# Swaps in an antibody Fv against a Soboliphyme baturini bromodomain protein

Target, the Bromo domain-containing protein of Soboliphyme baturini: MVVRPRTEFLLNVVDSLAKKDDLNVFAQPVLEQEVPGYHRIIKKPIDLAAMREKILNFECRSLVSLEQDFMLMISNCLKFNRKNPYYYKYGLRMKEEVGLFC

Starting antibody Fv: VH: QVQLQESGPGLVKPSETLSLTCTVSGGSINIILNLWGWIRQPPGKGLEWIGSIQGIDNTKYNPSLKSRVTISVDTSKNQFSLKMNSMTAADTAVYYCARLLYDTGSDDPEIPDTFILYWGQGTLVTVSS VL: QSALTQPPSVSGAPGQRVAISCTGSSANIGASTDVHWYQQLPRTAPKLLIYGNKYRPSGVPDRFSGSQSGTSASLVITGLQPEDEADYFCQSFDISLNANVFGTGTKVTVL

Co-folded model of the target and the binder:
């Protein structure tokens, strides 16, 4: 596959976001067997690997679209982890860092 | 899959301190963000929750054991540990390390419900002269 | 003593239904806490069987079901199989003790 300039730009943004995710909380899809009940509560799961795939498949073509997916990712984290103080705080930090990035 | 393996001495003298370590391996391990715990089972008897840790300082202990229990994490080794002082014959049991999860499906968000997703194999600790 | 009481044993023939009660109080099951269940096969570590009163994690057969009402919970095994012969423990959080508590355990025997 030939990597187009816009595709390369958006992938670089995801890589920059991935560097902020220093504990790899968002790197891969959440597996139901590792987190029972996740897909019962979270109806629109999204992660950084899925964001890369959407860019490569031309399903994500703009920075606005990418930002929407990132905010969904954070919102899912905050919703699922409201009783889990370490993951909740981590999600809040990621939300703040994206605000500074953008 | 996450794997949990207990290690430590199988024999402890009365009044001495038990020290156990759980090594976490497999899967995508993030020891500081996950909730880890210790449970014990006297031979032929039921289960007793000892305590849990998340991060380096968010500990919860069974109040009946709290005065003599410390749970800690070593992030550099992907390990967490149990230290229990003043062991007696009543502390003879199989000790399990565990990965715990918060129950987010509860209708009461203020209750800190947790359940045990993965158990270690267990290690028998005998307290004897 | 134990905050959650279970019958010491229940038995059934293959294919039959058995039920295991877990009786608590207003300080635990009755305080809107969820009940979780564990299966312990002979000489092995316990394994998660039911969480959140009624949900089965991946790999647990649908012949296992859980329910909660008032201050009690129940685990039901339908279509009893020889491999279901094990000890079963309930668990809840007790707000008065500020601790996770386990039931007294029930040995299921397959005749």
């Amino acid at each position: 596959m030939v990597v187009r300039p816009r595709t390369e730009f958006l992938l670089n943004v995801v890589d920059s976001l991935a560097k902020k995710d220093d504990l790899n909380v968002f790197a891969q899809p959440v597996l139901e067997q590792e987190v029972p009940g996740y897909h019962r509560i979270i109806k629109k799961p999204i992660d950084l690997a899925a964001m890369r795939e959407k860019i490569l498949n031309f399903e994500c073509r703009s920075l606005v679209s990418l930002e929407q997916d990132f905010m969904l990712m954070i919102s899912n984290c905050l919703k699922f982890n409201r009783k889990n103080p370490y993951y909740y705080k981590y999600g809040l930090r990621m939300k703040e860092e994206v605000g500074l990035f953008c | 899959q996450v794997q949990l393996q207990e290690s430590g001495p199988g024999l402890v003298k009365p009044s001495e301190t038990l020290s156990l370590t759980c090594t976490v391996s497999g899967g995508s391990i993030n020891i500081i963000l996950n909730l880890w715990g210790w449970i014990r089972q006297p031979p032929g008897k039921g289960l007793e929750w000892i305590g849990s840790i998340q991060g380096i300082d968010n500990t919860k202990y069974n109040p009946s054991l709290k005065s003599r229990v410390t749970i800690s994490v070593d992030t550099s080794k992907n390990q967490f540990s149990l230290k229990m002082n003043s062991m007696t014959a009543a502390d003879t049991a199989v000790y399990y390390c565990a990965r715990l999860l918060y129950d987010t499906g509860s209708d009461d968000p203020e209750i800190p419900d947790t359940f045990i997703l993965y158990w270690g194999q267990g290690t028998l600790v005998t307290v004897s002269s | 003593q134990s905050a959650l009481t279970q019958p010491p044993s229940v038995s059934g023939a293959p294919g039959q239904r058995v039920a295991i009660s877990c009786t608590g109080s207003s300080a635990n099951i009755g305080a809107s806490t969820d009940v979780h269940w564990y299966q312990q096969l002979p000489r092995t570590a316990p394994k998660l069987l039911i969480y959140g009163n009624k949900y089965r994690p991946s790999g647990v057969p649908d012949r296992f079901s859980g329910s909660q009402s008032g201050t009690s919970a129940s685990l039901v095994i339908t279509g009893l199989q020889p491999e279901d012969e094990a000890d079963y423990f309930c668990q809840s959080f007790d707000i008065s003790l500020n601790a996770n508590v386990f039931g007294t355990g029930t040995k299921v025997t397959v005749l």

Residues are numbered sequentially along each chain, without an antibody numbering scheme. All structures and binding outcomes here were computed, and none was measured.

The site lay mainly on target loops and the adjoining helices. On one side, target E34, P36, G37 and R40 met the base of the third heavy-chain binding loop (CDR-H3) and light-chain Y51 and Y55. On the other, target F80 and K83 through Y87 met the heavy-chain loops, with CDR-H1 also reaching target L23.

Each mutant was built from, and compared with, the best design up to that point, called the parent sequence.

## Mutant 1: heavy-chain N to D at position 34, L to P at 101, S to R at 106

These swaps likely disfavored complex formation by a wide margin. Heavy-chain D34 lost the asparagine's hydrogen bond to target Y87, and P101 only grazed target P36, against which leucine had packed. Heavy-chain R106 lost the serine's faint contact with target R82 and K83.

Proline restricts the backbone and may have distorted CDR-H3, since neighboring heavy-chain Y102 and D103 also lost contacts, but no swap was tested alone. The parent sequence was kept.

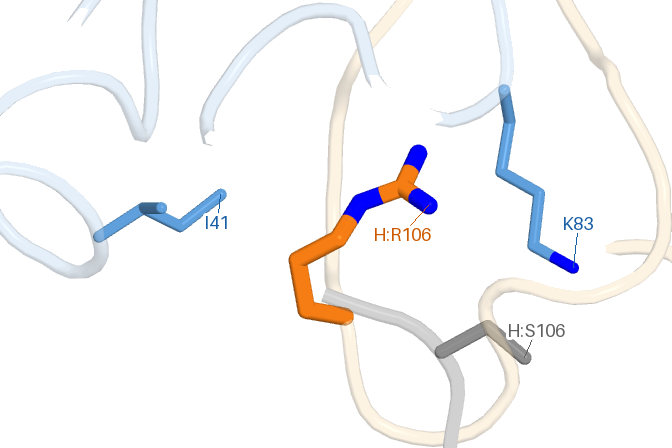
Heavy-chain S to R at position 106, with the old side chain gray, the new one orange, and target I41 and K83 blue. In every panel, a dashed line is a polar contact in that particular model; some don't hold up in repeat predictions, and the text doesn't count them.

## Mutant 2: heavy-chain G to F at position 105, I to V at 111

Per the model, this pair probably left recognition of the target intact. In CDR-H3, F105 lay against target G37, R40 and I41, where glycine had only brushed I41. Heavy-chain V111 kept a backbone hydrogen bond to target K83, a kind of bond that needs no particular side chain. The added packing brought no clear gain, and the parent sequence stayed.

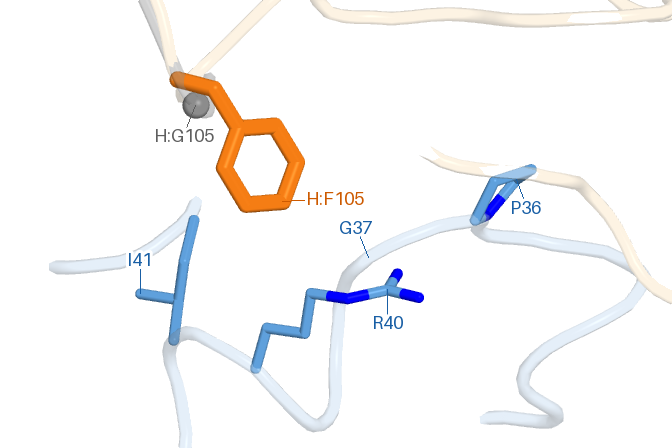
Heavy-chain G to F at position 105, with target P36, G37, R40 and I41.

## Mutant 3: heavy-chain L to Q at position 101

This variant was predicted to bind the target better. The CDR-H3 leucine had packed against target P36, whereas glutamine hydrogen-bonded to that residue's backbone. An amide can satisfy a backbone polar group as a hydrocarbon cannot, which plausibly outweighed the lost packing of heavy-chain L117 on target E34. This mutant became the parent sequence.

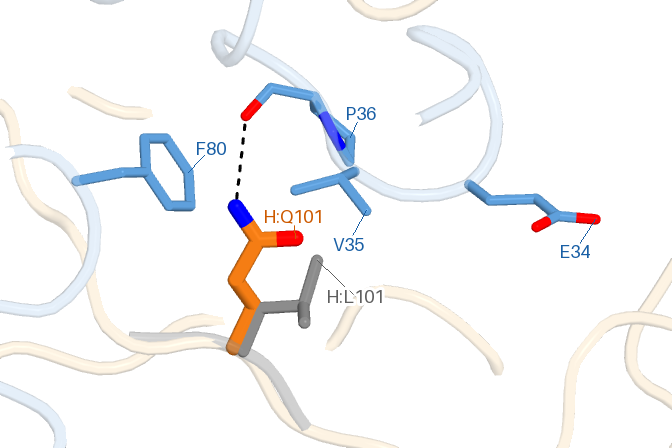
Heavy-chain L to Q at position 101, with target E34, V35, P36 and F80.

## Mutant 4: heavy-chain G to M at position 105, P to D at 109

Together these CDR-H3 swaps likely favored complex formation. Heavy-chain M105 packed against target R40 and I41, where glycine had made no lasting contact. Heavy-chain D109 packed and formed a salt bridge with target R82, where proline had only skimmed target K83. Heavy-chain F115 and light-chain Y51 also gained packing on target P36 and G37, respectively.

A flexible nonpolar chain suits isoleucine and the stem of arginine, and an acid suits a basic patch, so either swap could have helped. Both were carried forward.

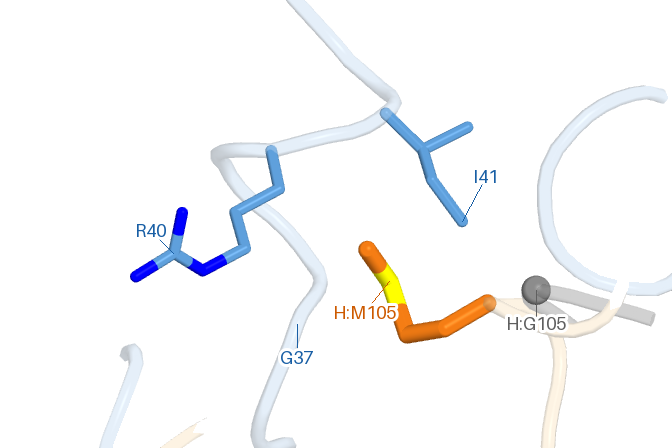
Heavy-chain G to M at position 105, with target G37, R40 and I41.

## Mutant 5: heavy-chain I to P at position 32, Q to N at 54, I to V at 111

In the model, recognition probably remained about the same. The shorter heavy-chain N54 still hydrogen-bonded to target N84 but stopped packing on target Y86, while heavy-chain P32 and V111 behaved like their predecessors. A new backbone bond from heavy-chain L33 to target N84 may have offset losses at target Y87 and P85. None of the swaps was kept.

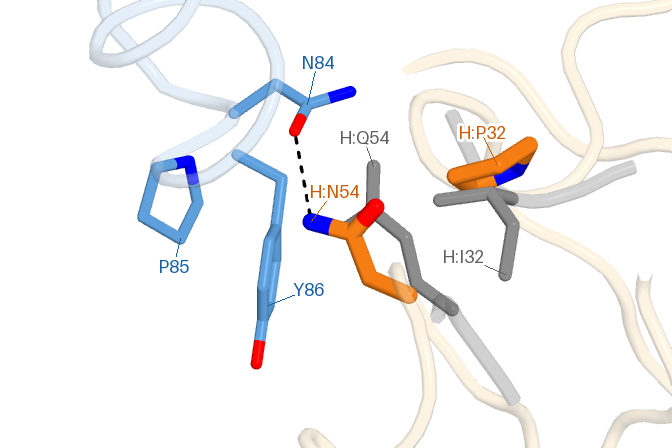
Heavy-chain Q to N at position 54 and I to P at 32, with target N84, P85 and Y86.

## Mutant 6: heavy-chain I to R at position 29, E to D at 110, L to P at 117

For this variant, predicted binding improved. The swapped residues' own contacts explained little: heavy-chain R29 just reached target N24, position 110 stayed off the target, and P117 rested on target P36 as leucine had.

Nearby, heavy-chain R99 and Y118 gained hydrogen bonds to the backbone of target E34 and Q33, respectively, and Y118 packed on E34, although heavy-chain T104 left target F80. Proline may have set the base of CDR-H3 more favorably, but its effect was not isolated. All three swaps entered the parent sequence.

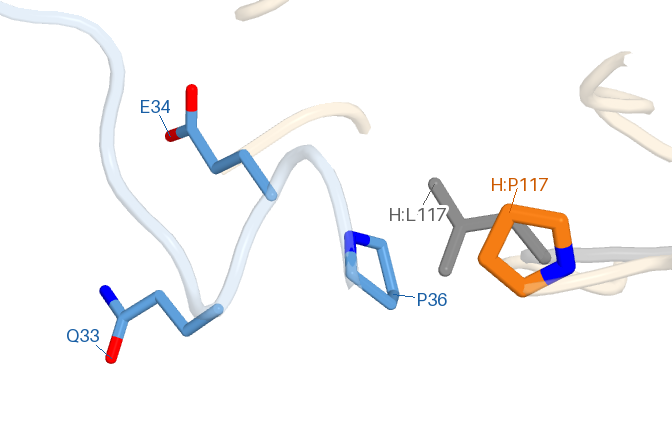
Heavy-chain L to P at position 117, with target Q33, E34 and P36.

## Mutant 7: heavy-chain N to S at position 58, Q to H at 101, F to I at 115

This combination likely disfavored complex formation. Heavy-chain H101 still packed on target V35 but lost the glutamine's bond to the backbone of target P36, perhaps because a rigid ring could not reproduce its geometry. The smaller heavy-chain S58 largely let go of target Y86, whereas I115 stayed against target P36. Either loss could have contributed, and the parent sequence stood.

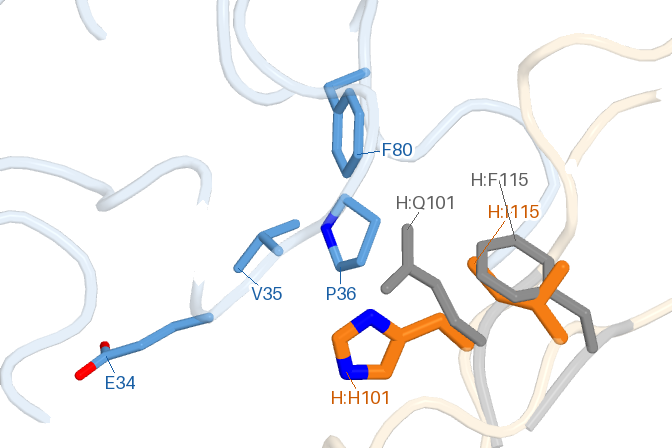
Heavy-chain Q to H at position 101 and F to I at 115, with target E34, V35, P36 and F80.

## Mutant 8: heavy-chain I to A at position 32, S to N at 106

Per the model, these swaps probably left recognition intact. Heavy-chain position 32 remained at the fringe of target Y86. Heavy-chain N106 replaced the serine's hydrogen bond to target K83 with bonds from its own backbone to target R82 and K83, apparently an even trade. Contacts gained elsewhere brought no clear advantage, and neither swap was retained.

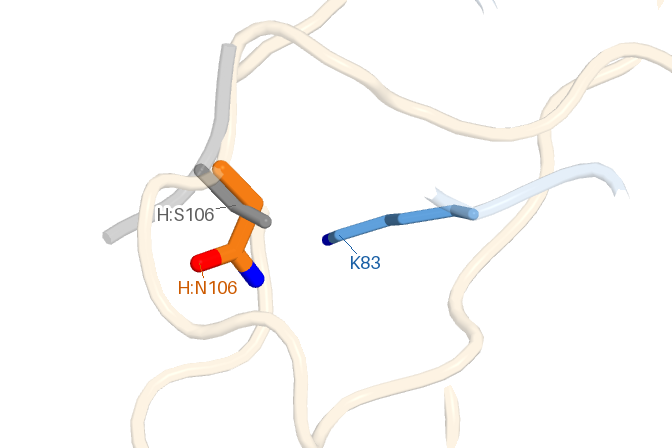
Heavy-chain S to N at position 106, with target K83.

## Mutant 9: heavy-chain I to S at position 56, D to N at 108

This mutant was expected to bind much like the parent sequence. Heavy-chain position 56 went from no stable contact to a glancing one with target Y86. Heavy-chain position 108 bonded to target K83 through its own backbone before and after, which may explain why losing the charge was tolerated. The parent sequence was unchanged.

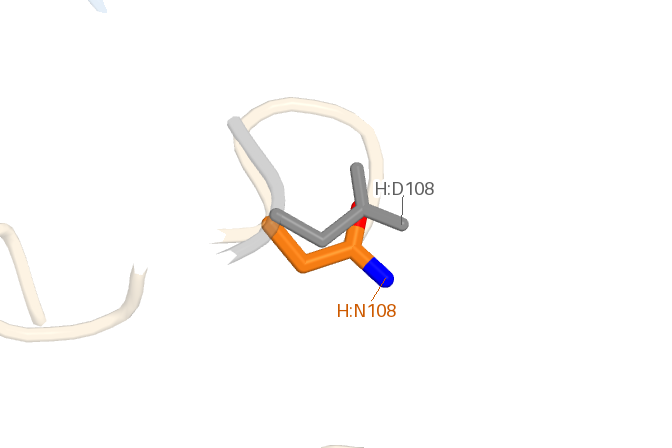
Heavy-chain D to N at position 108, with no target residue close enough to draw.

## Mutant 10: heavy-chain F to P at position 115, light-chain Y to K at 51 and Y to H at 55

These swaps likely disfavored complex formation severely. Heavy-chain F115 had covered target P36, light-chain Y51 had packed on target P36 and G37 and bonded to the G37 backbone, and light-chain Y55 had leaned on target R40. None of the replacements held a stable contact.

The antibody shifted, moving heavy-chain L33 from target L23, Y86 and Y87 to V25 and V35. Broad aromatic rings fit well over proline and glycine, so together they had probably anchored this side. The mutant was discarded.

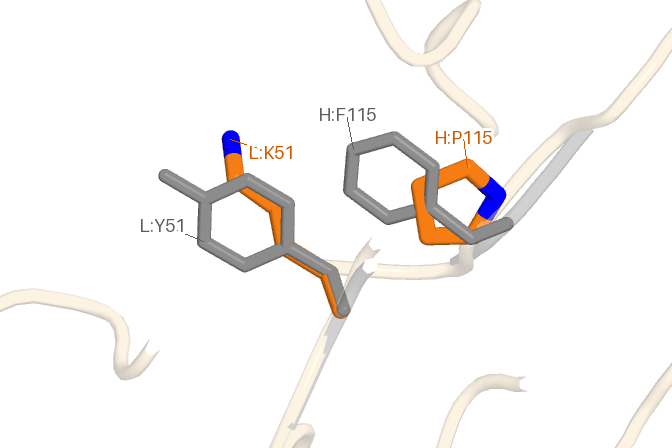
Light-chain Y to K at position 51 and heavy-chain F to P at 115, with the old binder laid onto the new pose and no target residue close enough to draw.

## Mutant 11: heavy-chain I to S at position 56, light-chain K to S at 54

The model suggested that recognition was probably unaffected. Neither the CDR-H2 nor the CDR-L2 position engaged the target consistently before or after, so there was presumably little to lose. The parent sequence stayed.

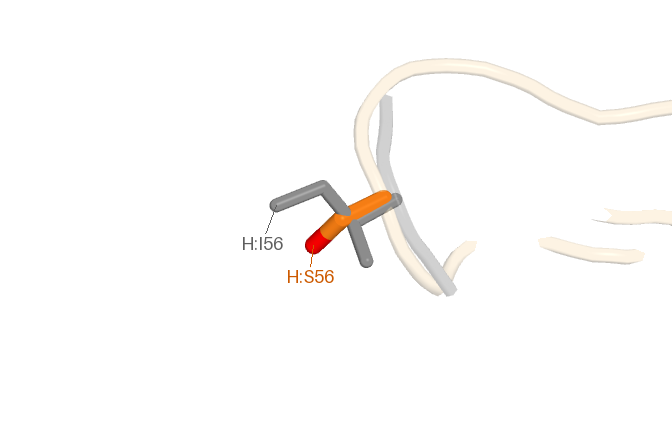
Heavy-chain I to S at position 56, with no target residue near enough to show.

## Mutant 12: heavy-chain D to N at position 103, T to P at 104

For this variant, computed binding was about the same. These CDR-H3 positions gave up their backbone hydrogen bonds to target K83 and R82, respectively. In exchange, heavy-chain P104 packed on target F80, a ring-on-ring contact that may have compensated. Neither swap was carried forward.

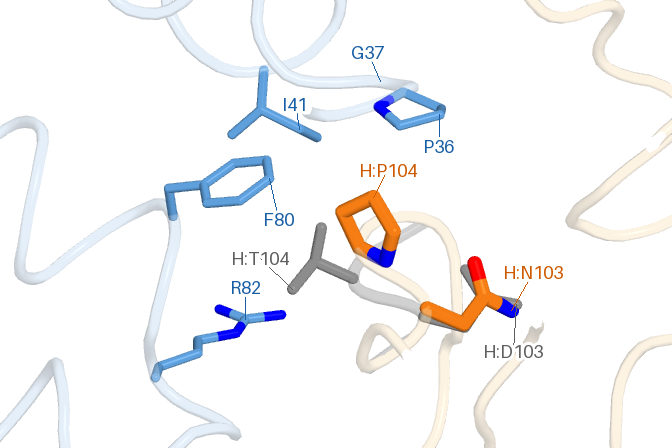
Heavy-chain T to P at position 104 and D to N at 103, with target P36, G37, I41, F80 and R82.

## Mutant 13: heavy-chain D to N at position 108, D to G at 109

Removing these acids likely left complex formation unaffected. Heavy-chain N108 still hydrogen-bonded to target K83. Heavy-chain G109 lost the packing and salt bridge with target R82 but bonded to it through the glycine backbone. The salt bridge thus seemed replaceable, perhaps because pairing charges costs them favorable contact with water. The parent sequence was kept.

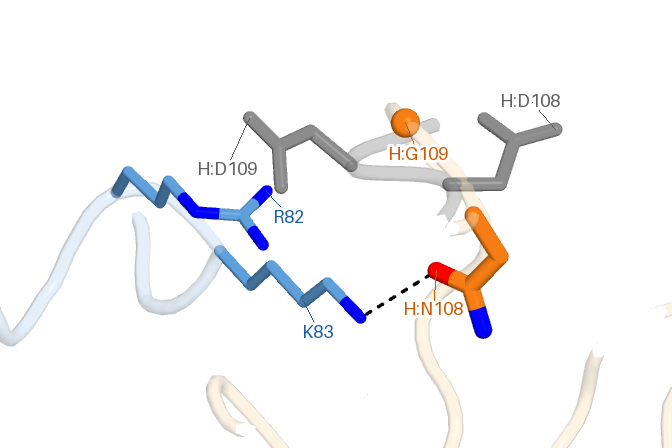
Heavy-chain D to G at position 109 and D to N at 108, with target R82 and K83.

## Mutant 14: light-chain S to Q at position 58

Per the model, this swap probably left recognition intact. The CDR-L2 serine had only brushed target E32 and Q33, and the longer glutamine did no more. It was not adopted.

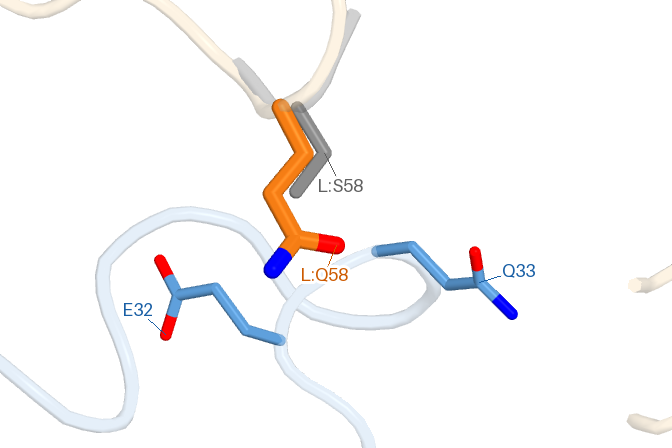
Light-chain S to Q at position 58, with target E32 and Q33.

## Mutant 15: heavy-chain T to P at position 104, D to N at 108

This variant was predicted to bind about as well as the parent sequence. Heavy-chain P104 again traded a backbone bond to target R82 for packing on target F80, while heavy-chain positions 103 and 108 lost their backbone bonds to target K83. This polar network appeared to tolerate some loss. The parent sequence remained.

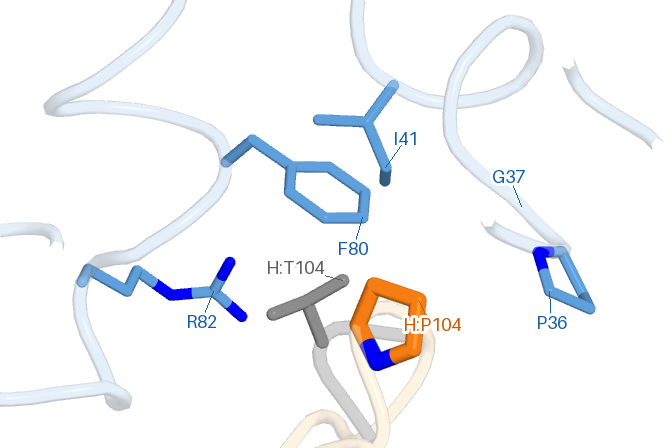
Heavy-chain T to P at position 104, with target P36, G37, I41, F80 and R82.

## Mutant 16: heavy-chain S to G at position 106, F to Q at 115

This pair likely disfavored complex formation. Heavy-chain G106 lacked the hydroxyl that had bonded to target K83, and polar Q115 scarcely reached target P36, which phenylalanine had covered. Every mutant that replaced heavy-chain F115 fared worse, suggesting that the ring mattered, although each carried other swaps. The mutant was set aside.

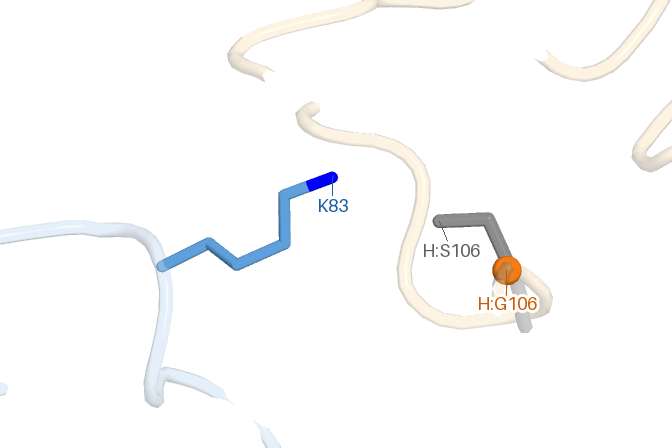
Heavy-chain S to G at position 106, with target K83.

## Mutant 17: heavy-chain D to N at position 108

On its own, this swap probably left modelled recognition unchanged. The hydrogen bond from the heavy-chain backbone to target K83 persisted. As the earlier mutants carrying this swap had suggested, the charge here seemed dispensable. The parent sequence was kept.

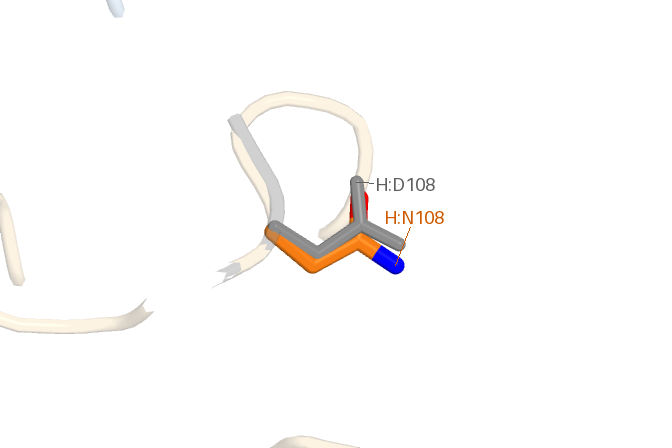
Heavy-chain D to N at position 108, with no target residue within drawing range.

## The final design

The best design was mutant 6: VH: QVQLQESGPGLVKPSETLSLTCTVSGGSRNIILNLWGWIRQPPGKGLEWIGSIQGIDNTKYNPSLKSRVTISVDTSKNQFSLKMNSMTAADTAVYYCARLQYDTMSDDDDIPDTFIPYWGQGTLVTVSS VL: QSALTQPPSVSGAPGQRVAISCTGSSANIGASTDVHWYQQLPRTAPKLLIYGNKYRPSGVPDRFSGSQSGTSASLVITGLQPEDEADYFCQSFDISLNANVFGTGTKVTVL

It was predicted to bind far better than the starting Fv. Its swaps were all in the heavy chain: I to R at position 29, L to Q at 101, G to M at 105, P to D at 109, E to D at 110 and L to P at 117.

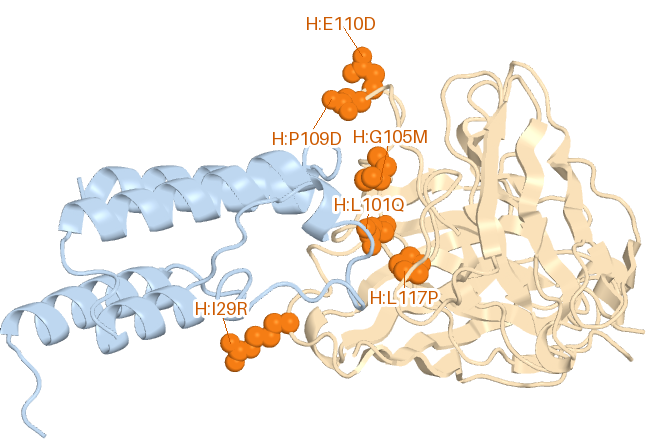
The whole final complex, with the target pale blue, the binder pale orange, and side chains that differ from the start as orange spheres.

## What this target wants from a binder

The predictions favored a close fit around target Q33 through I41. The clearest evidence was for glutamine at heavy-chain position 101, bonding to the backbone of target P36. Grouped swaps supported aromatic rings at heavy-chain 115 and light-chain 51 and 55, over target P36, G37 and R40. Heavy-chain M105 and P117 belonged to favorable combinations, although packing at position 105 did not guarantee a gain, as phenylalanine showed.

Across the site, the favored design met target R82 and K83 with polar CDR-H3 contacts, many from the loop's backbone, and acids at heavy-chain 108 and 109 appeared optional. Nonpolar heavy-chain L33 and the amides N34, Q54 and N58 engaged the patch around target Y86 and Y87.

The predictions argued against combinations that removed the aromatic rings, put proline or histidine at heavy-chain 101, or left heavy-chain 106 without a hydrogen bond to the target. Swaps at the fringe, such as heavy-chain 32 and 56 or light-chain 54 and 58, offered no predicted gain.